Design review of an antibody Fv against a thioredoxin family protein

The target is a thioredoxin family protein from Pseudomonadota: MNVRIIATHDCSHYRNLERELKDLAVVYEVLFVEDHPEIVERYSIRHSPSLVVDDEVVFRRQPTEDELRALFKRS

The starting Fv, with its heavy chain (HC) and light chain (LC) each numbered sequentially, is: VH: EVTLKESGPALVKPTQTLTLTCTFSGFSLSTEGMSVGWIRQPPGKALEWLANIYWNDNKYYNPSLKNRLTISKDTSKNQVVLTMTNMDPVDTATYYCARGKGIRTSVWGQGTMVTVSS VL: DIQMTQSPSSLSASVGDRVTITCLASEDVWIFLAWYQQKPGKAPKLLIYATKSLESGVPSRFSGSGSGTDYTLTISSLQPEDFATYYCQQSFYGLYTFGGGTKVEIK

Computed backbone of the complex, before any changes:
């Protein structure tokens, strides 16, 4: 399972998303739009953060904790 | 040190095809996140973007010029080539190539002046 | 296609003045707004990328701000070397559009 957080450097919310994924023991990477402008076009990203799983955008906003638990079925 | 240099004809006749070559050093266009773009500037006028090519061979063109432009790269030669068909006197401009790193167009060539006249 | 409207087209100011240049985008360009300086006979030089990020080696008197469609370049204390033409540029969707330029003349 390939999990990516798409964010801007100045976005503070992606750090909260990182913490929640770590709590769920999900392996992930962070890609910054400033460094990867091609990802913005590829996934039609307009918001930070966005969450991509297996090459599909699953959230175009900060997901809630319950939404993340449902997606990864931790509990 | 990153450098770029434009080369091609200084004079082109109307209807001819312009071919410009950007030869660069100090980076590889095979490196993730790298790009080379072309920008022109008619004398005394504003900058106009023409095209970009990315390390993964994605290509983007100015929509108003899309049917006249072709961009390509040869990463082994550190070159990017722009072809512009059906040249007209209004296309007289200085043509620049420039390196992008992510969203930053940070290093520009000196530019080459192309005059289109009969 | 995103249009960039840059204002003013020219201005005159004295050394030490605060100078403000504005760009309006025809639609939301998010963070994808850059500012360039160009001196006569020279290639443009990147000043600001991602709306407010200062390019390395650019003096701190330059700053960028804005969001959505409204963007601003500010020179907090104009210096003699800041005589130049300034361009904004959007790069949203991988398509680039420059503003019409602002010529800054020093009195």
């Amino acid at each position: 399972m390939n999990v990516r957080i798409i964010a801007t450097h100045d976005c503070s919310h992606y750090r909260n998303l990182e913490r929640e994924l770590k709590d769920l023991a999900v392996v992930y990477e962070v890609l910054f739009v400033e460094d990867h402008p091609e990802i913005v076009e590829r996934y039609s990203i307009r918001h930070s953060p966005s969450l991509v799983v297996d090459d599909e955008v699953v959230f175009r906003r900060q997901p809630t904790e319950d939404e993340l638990r449902a997606l990864f079925k931790r509990s | 040190e990153v450098t770029l240099k434009e080369s091609g004809p200084a004079l082109v006749k109307p209807t001819q095809t312009l071919t410009l070559t950007c030869t660069f050093s100090g980076f590889s266009l095979s490196t993730e996140g790298m790009s080379v773009g072309w920008i022109r500037q008619p004398p005394g006028k504003a900058l106009e973007w023409l095209a970009n090519i990315y390390w993964n061979d994605n290509k983007y063109y100015n929509p108003s010029l899309k049917n006249r432009l072709t961009i390509s790269k040869d990463t082994s030669k550190n070159q990017v080539v722009l072809t512009m068909t059906n040249m007209d006197p209004v296309d007289t401009a200085t043509y620049y190539c420039a390196r992008g790193k992510g969203i930053r167009t940070s290093v520009w060539g000196q530019g080459t002046m192309v005059t289109v006249s009969s | 296609d995103i249009q960039m409207t840059q204002s003013p087209s020219s201005l005159s100011a004295s050394v030490g003045d605060r100078v403000t240049i504005t760009c309006l985008a025809s639609e939301d360009v998010w963070i994808f707004l850059a500012w360039y300086q160009q001196k006569p006979g020279k290639a443009p030089k990147l000043l600001i990328y991602a709306t407010k990020s200062l390019e390395s080696g650019v003096p701190s008197r330059f700053s960028g701000s804005g969001s959505g469609t409204d963007y601003t370049l500010t020179i907090s204390s104009l210096q003699p070397e800041d005589f130049a033409t300034y361009y904004c540029q959007q790069s949203f969707y991988g398509l680039y559009t420059f503003g019409g330029g602002t010529k800054v003349e020093i009195k």

All structures, and all verdicts on whether binding rises, falls or holds, are computed rather than measured.

The first trial makes LC I31E in CDR-L1, and by the model's reckoning the variant is a weaker binder than the starting design. LC I31 rests against target T8, V33 and E34, whereas the glutamate variant cannot be placed with confidence. An acid here probably gives up nonpolar contact with V33 while bringing a like charge toward E34. The starting design remains the incumbent.

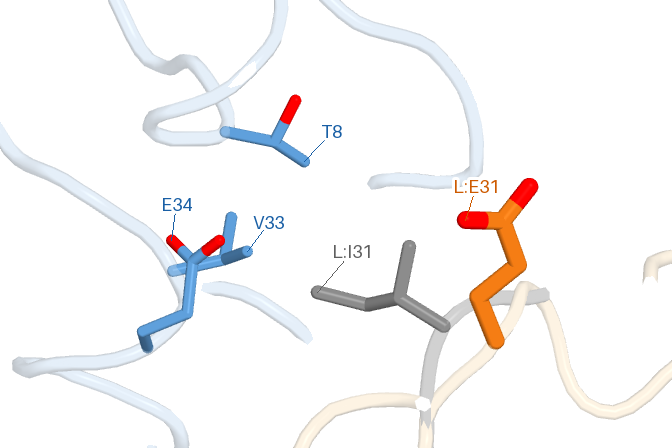
LC I31E is overlaid on the earlier pose, with the old side chain gray, the new one orange, and target T8, V33 and E34 blue. Each close-up shows one of several predicted models, with close polar atoms joined by dashes; the text counts only contacts that most of the models share.

For LC F32G+F92R, our model estimates diminished binding. In the incumbent, LC F32 of CDR-L1 meets target V33 and V40, and LC F92 of CDR-L3 lies along target R46. The variant has no reliable pose. Stripping a ring from two valines and setting one arginine against another could each be costly, and this trial cannot separate them.

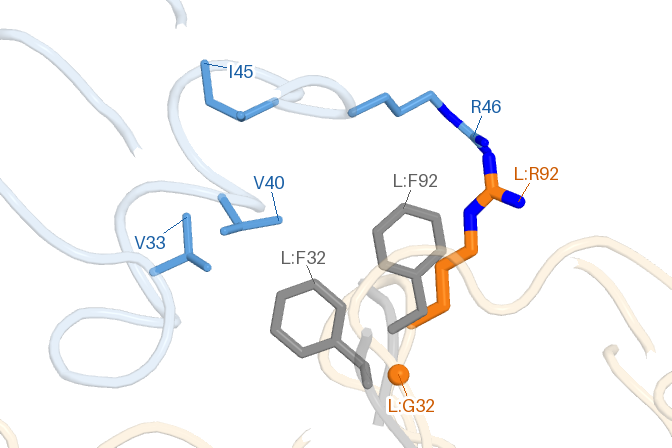
LC F32G+F92R is overlaid on the earlier pose beside target V33, V40, I45 and R46.

The predicted outcome of HC G102H, in CDR-H3, is a loss of binding. The glycine only grazes target E34, D35 and P37, and the histidine's contacts are uncertain. There may be little room for a side chain here, especially as the neighboring HC I103 makes a backbone-to-backbone hydrogen bond with target E34.

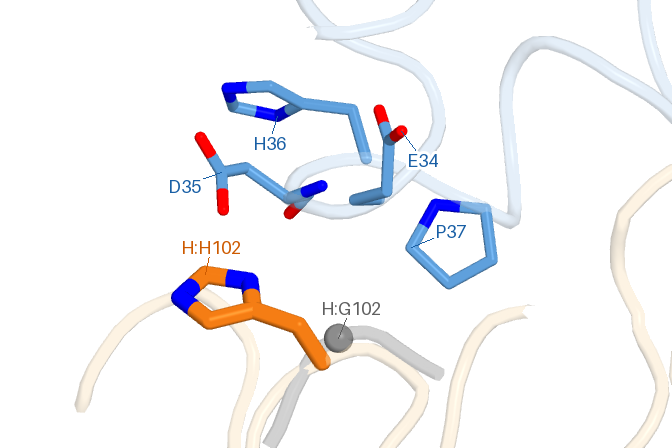
HC G102H is shown with target E34, D35, H36 and P37.

LC F92D gives, by the model's reckoning, a stronger binder than the incumbent. Where the phenylalanine simply leans on target R46, the aspartate forms a salt bridge with it. This arginine appears better served by an opposite charge than by an aromatic surface. LC F92D is carried forward.

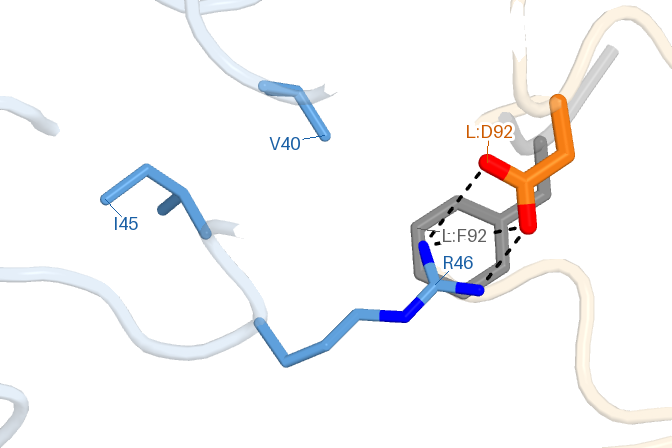
LC F92D is shown with target V40, I45 and R46.

Our model estimates that LC D28T, in CDR-L1, diminishes binding. The aspartate makes only glancing contact with target R46, and the threonine keeps no consistent contact with the target. LC Y93 gains packing against target E41, but that does not compensate. Since charges attract without close contact, a second acid near R46 may be worth more than its light touch suggests.

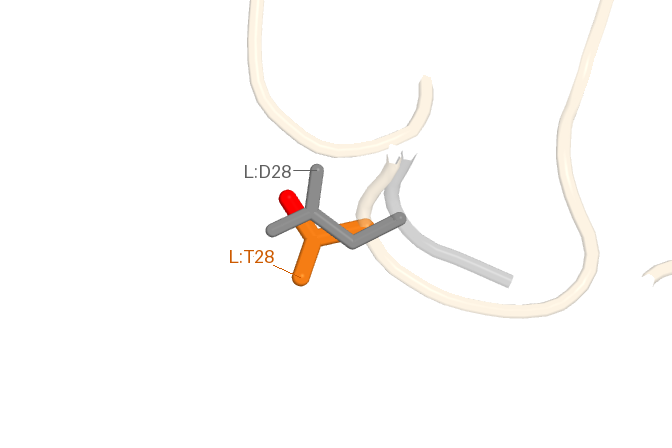
LC D28T is shown with no target residue near enough to draw.

The computed outcome of LC W30K is a large loss of binding. This CDR-L1 tryptophan spreads across target T8, V33, V40, I45, R46 and H47, and with lysine the model finds no convincing pose. A slender, flexible chain is unlikely to replace the broad indole on this partly nonpolar patch, and its positive charge may be unwelcome beside R46.

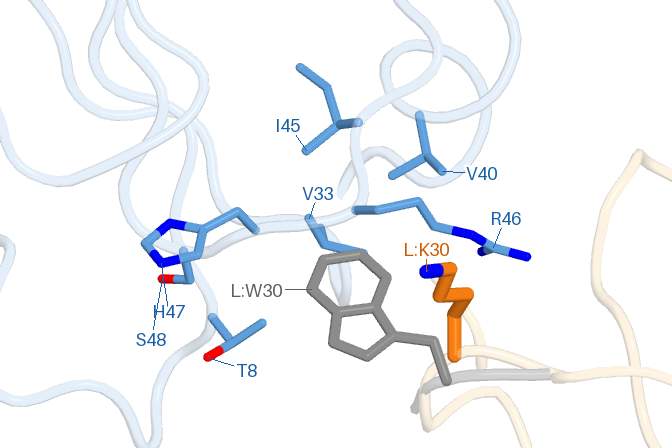
LC W30K is overlaid on the earlier pose among target T8, V33, V40, I45, R46, H47 and S48.

By the model's reckoning, HC Y60S + LC W30K makes a far weaker binder than the incumbent. Besides the tryptophan, this trial removes a CDR-H2 tyrosine that both packs against target E41 and hydrogen bonds to it. No dependable pose emerges. Because LC W30K alone is already so damaging, the result says little about the serine.

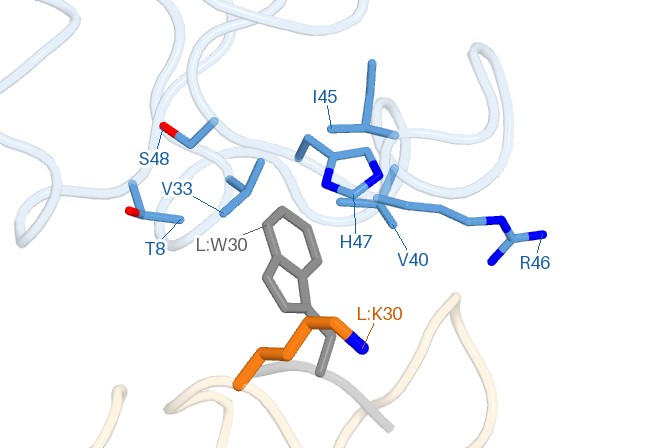
The LC W30K half of the pair is shown with target T8, V33, V40, I45, R46, H47 and S48.

For LC K52S+D92L, our model estimates sharply diminished binding. The incumbent has salt bridges from LC K52, in CDR-L2, to target D10 and from LC D92 to target R46. Neither serine nor leucine can form such a bridge, and the variant is not confidently placed. The earlier gain from LC F92D casts suspicion on the leucine, though neither substitution is tested alone.

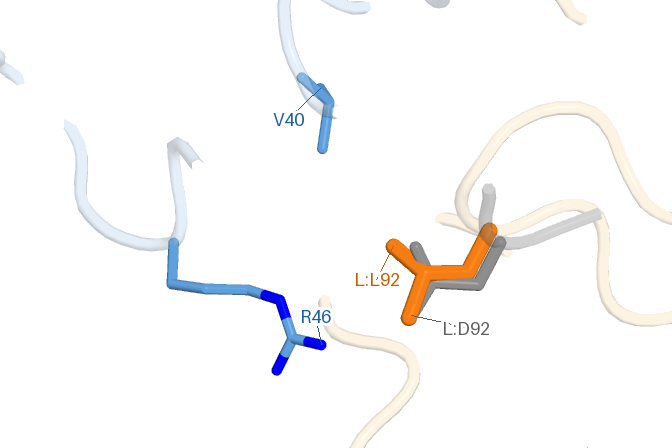
The LC D92L half of the pair is shown with target V40 and R46.

The modelled outcome of HC G102E is a large loss of binding. The variant has no trustworthy pose, but the glycine it replaces skirts target E34, D35 and P37, so glutamate would put an acid next to two others. With histidine also unfavorable, a reasonable reading is that bulk fits poorly here and negative charge adds to the penalty.

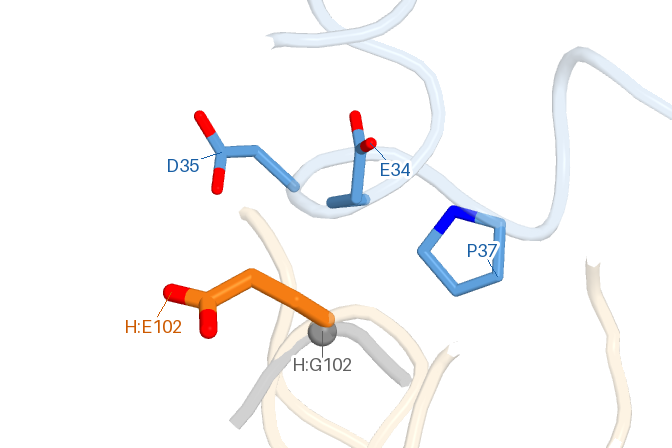
HC G102E is shown with target E34, D35 and P37.

LC G94M, in CDR-L3, is reckoned by the model to bind more strongly than the incumbent. The glycine has no lasting contact with the target, while methionine reaches P37 and E38 on a target helix. Its long, uncharged side chain presumably covers the proline ring and the carbon stem of the glutamate, adding surface without repulsion. LC G94M joins LC F92D in the incumbent.

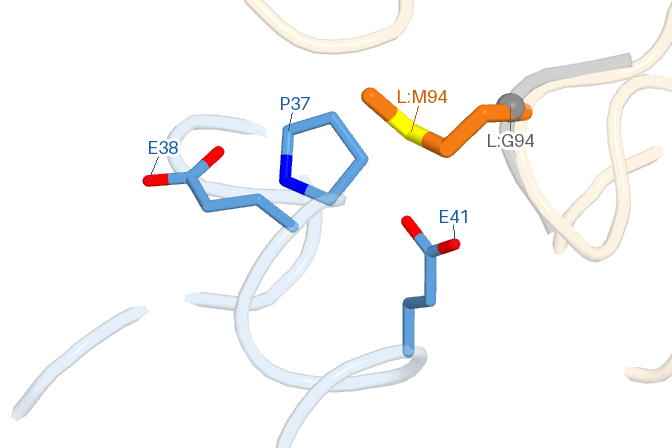
LC G94M is shown with target P37, E38 and E41.

Our model estimates that LC K52S+Y93R boosts binding. The contacts at these positions do not explain why. LC S52 only brushes target D10, where lysine made a salt bridge, and LC R93 in CDR-L3 has no stable target partner, where tyrosine hydrogen bonded to target R46. Elsewhere, HC W55 now packs against target E38 and LC D28 gains a backbone hydrogen bond to target R46, so the Fv may settle a little differently.

Both substitutions are carried forward, and neither can take the credit alone. The bridge to target D10 is evidently dispensable in this setting, which adds to the suspicion that leucine was the main problem in LC K52S+D92L.

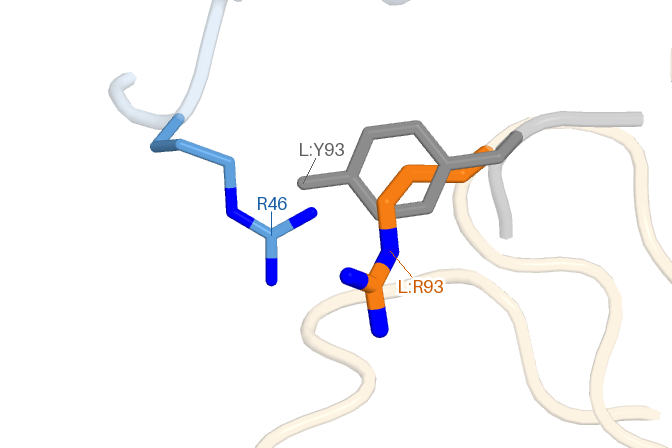
The LC Y93R half of the pair is shown with target R46.

The predicted outcome of HC E32T, in CDR-H1, is no real change in binding. The glutamate sits near the like charge of target E38, and the threonine makes no persistent contact. Removing that apparent repulsion earns nothing, perhaps because solvent already screens it. The incumbent keeps HC E32.

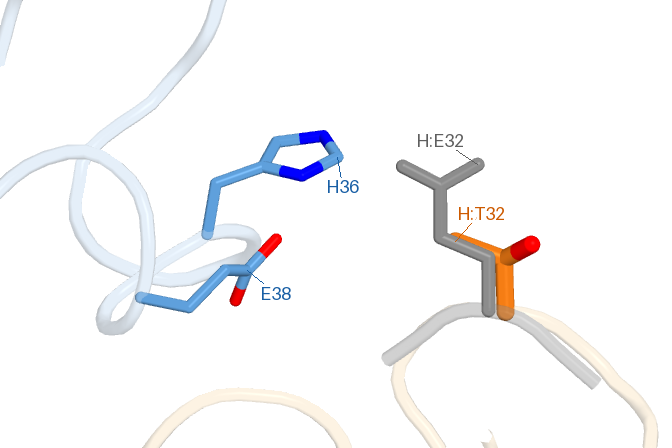
HC E32T is shown with target H36 and E38.

By the model's reckoning, the HC W55K + LC W30S variant is a far weaker binder than the incumbent. HC W55, in CDR-H2, lies against target E38, while LC W30 covers target T8, V33, I45, R46 and H47. Lysine could in principle pair with E38, but no credible pose supports that. Losing LC W30 is the likelier cause given the earlier trials, although the cost of HC W55K remains unknown.

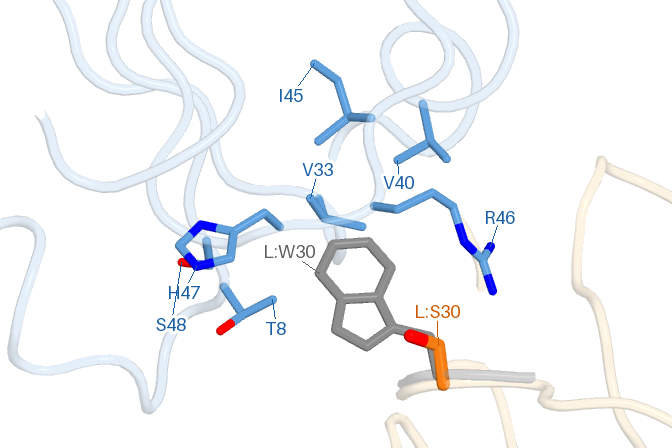
LC W30S is overlaid on the earlier pose among target T8, V33, V40, I45, R46, H47 and S48.

Our model estimates that LC W30D greatly diminishes binding. The same tryptophan contacts are at stake, and again the variant cannot be reliably positioned. An acid might seem suited to the neighborhood of target R46, yet both charges now fare badly at this position. That points to the size and nonpolar face of the indole as what matters.

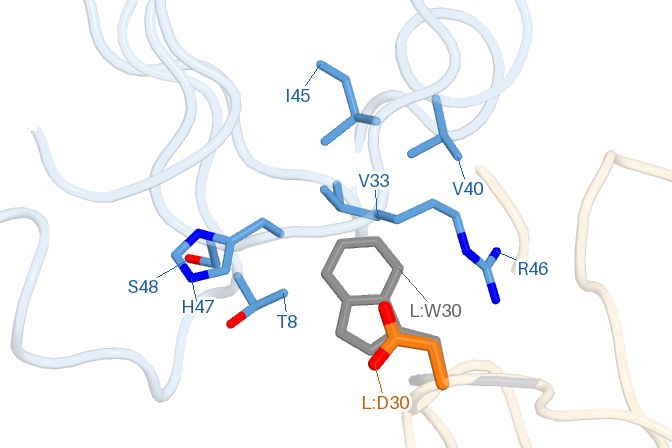
LC W30D is overlaid on the earlier pose among target T8, V33, V40, I45, R46, H47 and S48.

The computed outcome of LC M94H is a loss of binding. In the incumbent, methionine touches target P37, E38 and E41. Histidine keeps the two glutamates and adds a hydrogen bond to E41, but leaves P37. The HC W55 contact with target E38 and the LC D28 bond to target R46 also disappear, and LC R93 comes close to the like charge of R46. One new hydrogen bond apparently cannot repay these changes.

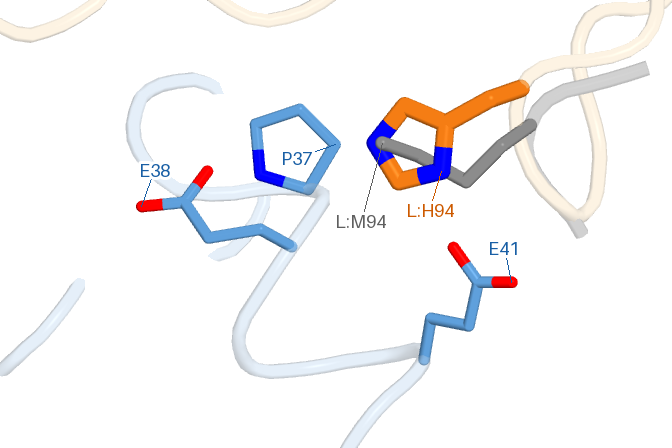
LC M94H is shown with target P37, E38 and E41.

LC A50V+D92K gives, by the model's reckoning, a far weaker binder than the incumbent. LC A50, in CDR-L2, sits against target E34, LC D92 bridges to target R46, and the variant's own contacts are unresolved. Lysine would turn the attraction to R46 into repulsion, a plausible main cause, though crowding by the branched valine cannot be excluded.

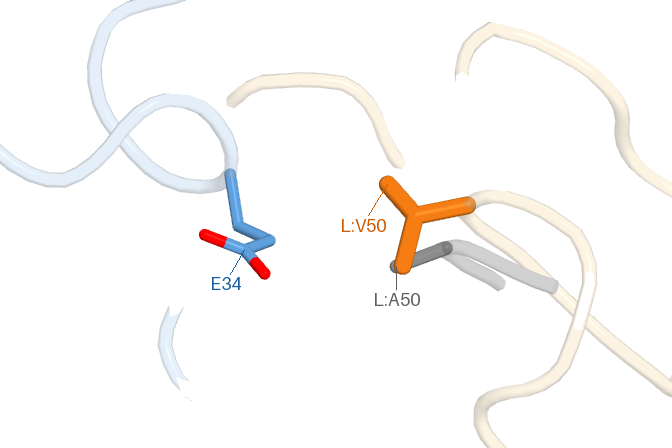
The LC A50V half of the pair is shown with target E34.

The best design overall carries LC K52S+F92D+Y93R+G94M with an unchanged HC. It is predicted to bind far better than the starting design, and its interface is modelled with moderate confidence. Its sequence is: VH: EVTLKESGPALVKPTQTLTLTCTFSGFSLSTEGMSVGWIRQPPGKALEWLANIYWNDNKYYNPSLKNRLTISKDTSKNQVVLTMTNMDPVDTATYYCARGKGIRTSVWGQGTMVTVSS VL: DIQMTQSPSSLSASVGDRVTITCLASEDVWIFLAWYQQKPGKAPKLLIYATSSLESGVPSRFSGSGSGTDYTLTISSLQPEDFATYYCQQSDRMLYTFGGGTKVEIK

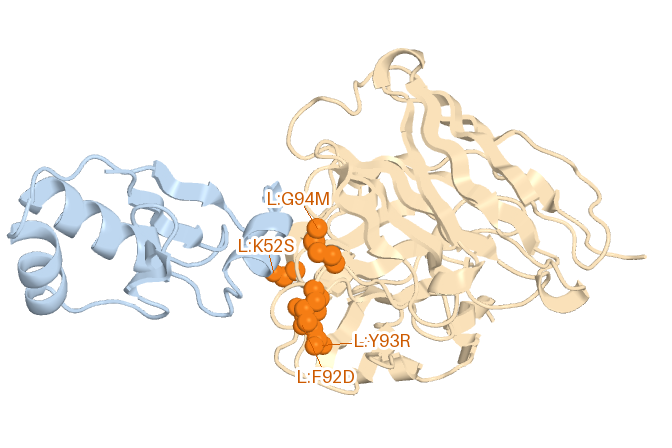
The final complex is shown with the target pale blue, the binder pale orange, and side chains that differ from the start as orange spheres.

The predictions favor a binder that covers the target's nonpolar patch and offers negative charge to target R46. That means tryptophan at LC 30 over target T8, V33, I45, R46 and H47, supported by isoleucine at LC 31 and, on the evidence of a paired substitution only, phenylalanine at LC 32. Aspartate is preferred at LC 92 for its salt bridge to R46, and at LC 28 nearby. A long nonpolar side chain, methionine here, suits LC 94 against target P37, E38 and E41. LC S52 and R93 are supported only as a pair. HC W55, Y60 and I103 complete the modelled interface at target E38, E41 and E34 respectively, though no trial isolates their worth.

The predictions argue against small or charged replacements for LC W30, acids at LC 31 or HC 102 near target E34, and added bulk at HC 102. Leucine and positive charge at LC 92 are also suspect, although they appear only in pairs. Neither removing the like charge at HC 32 nor trading packing for a hydrogen bond at LC 94 improves predicted binding.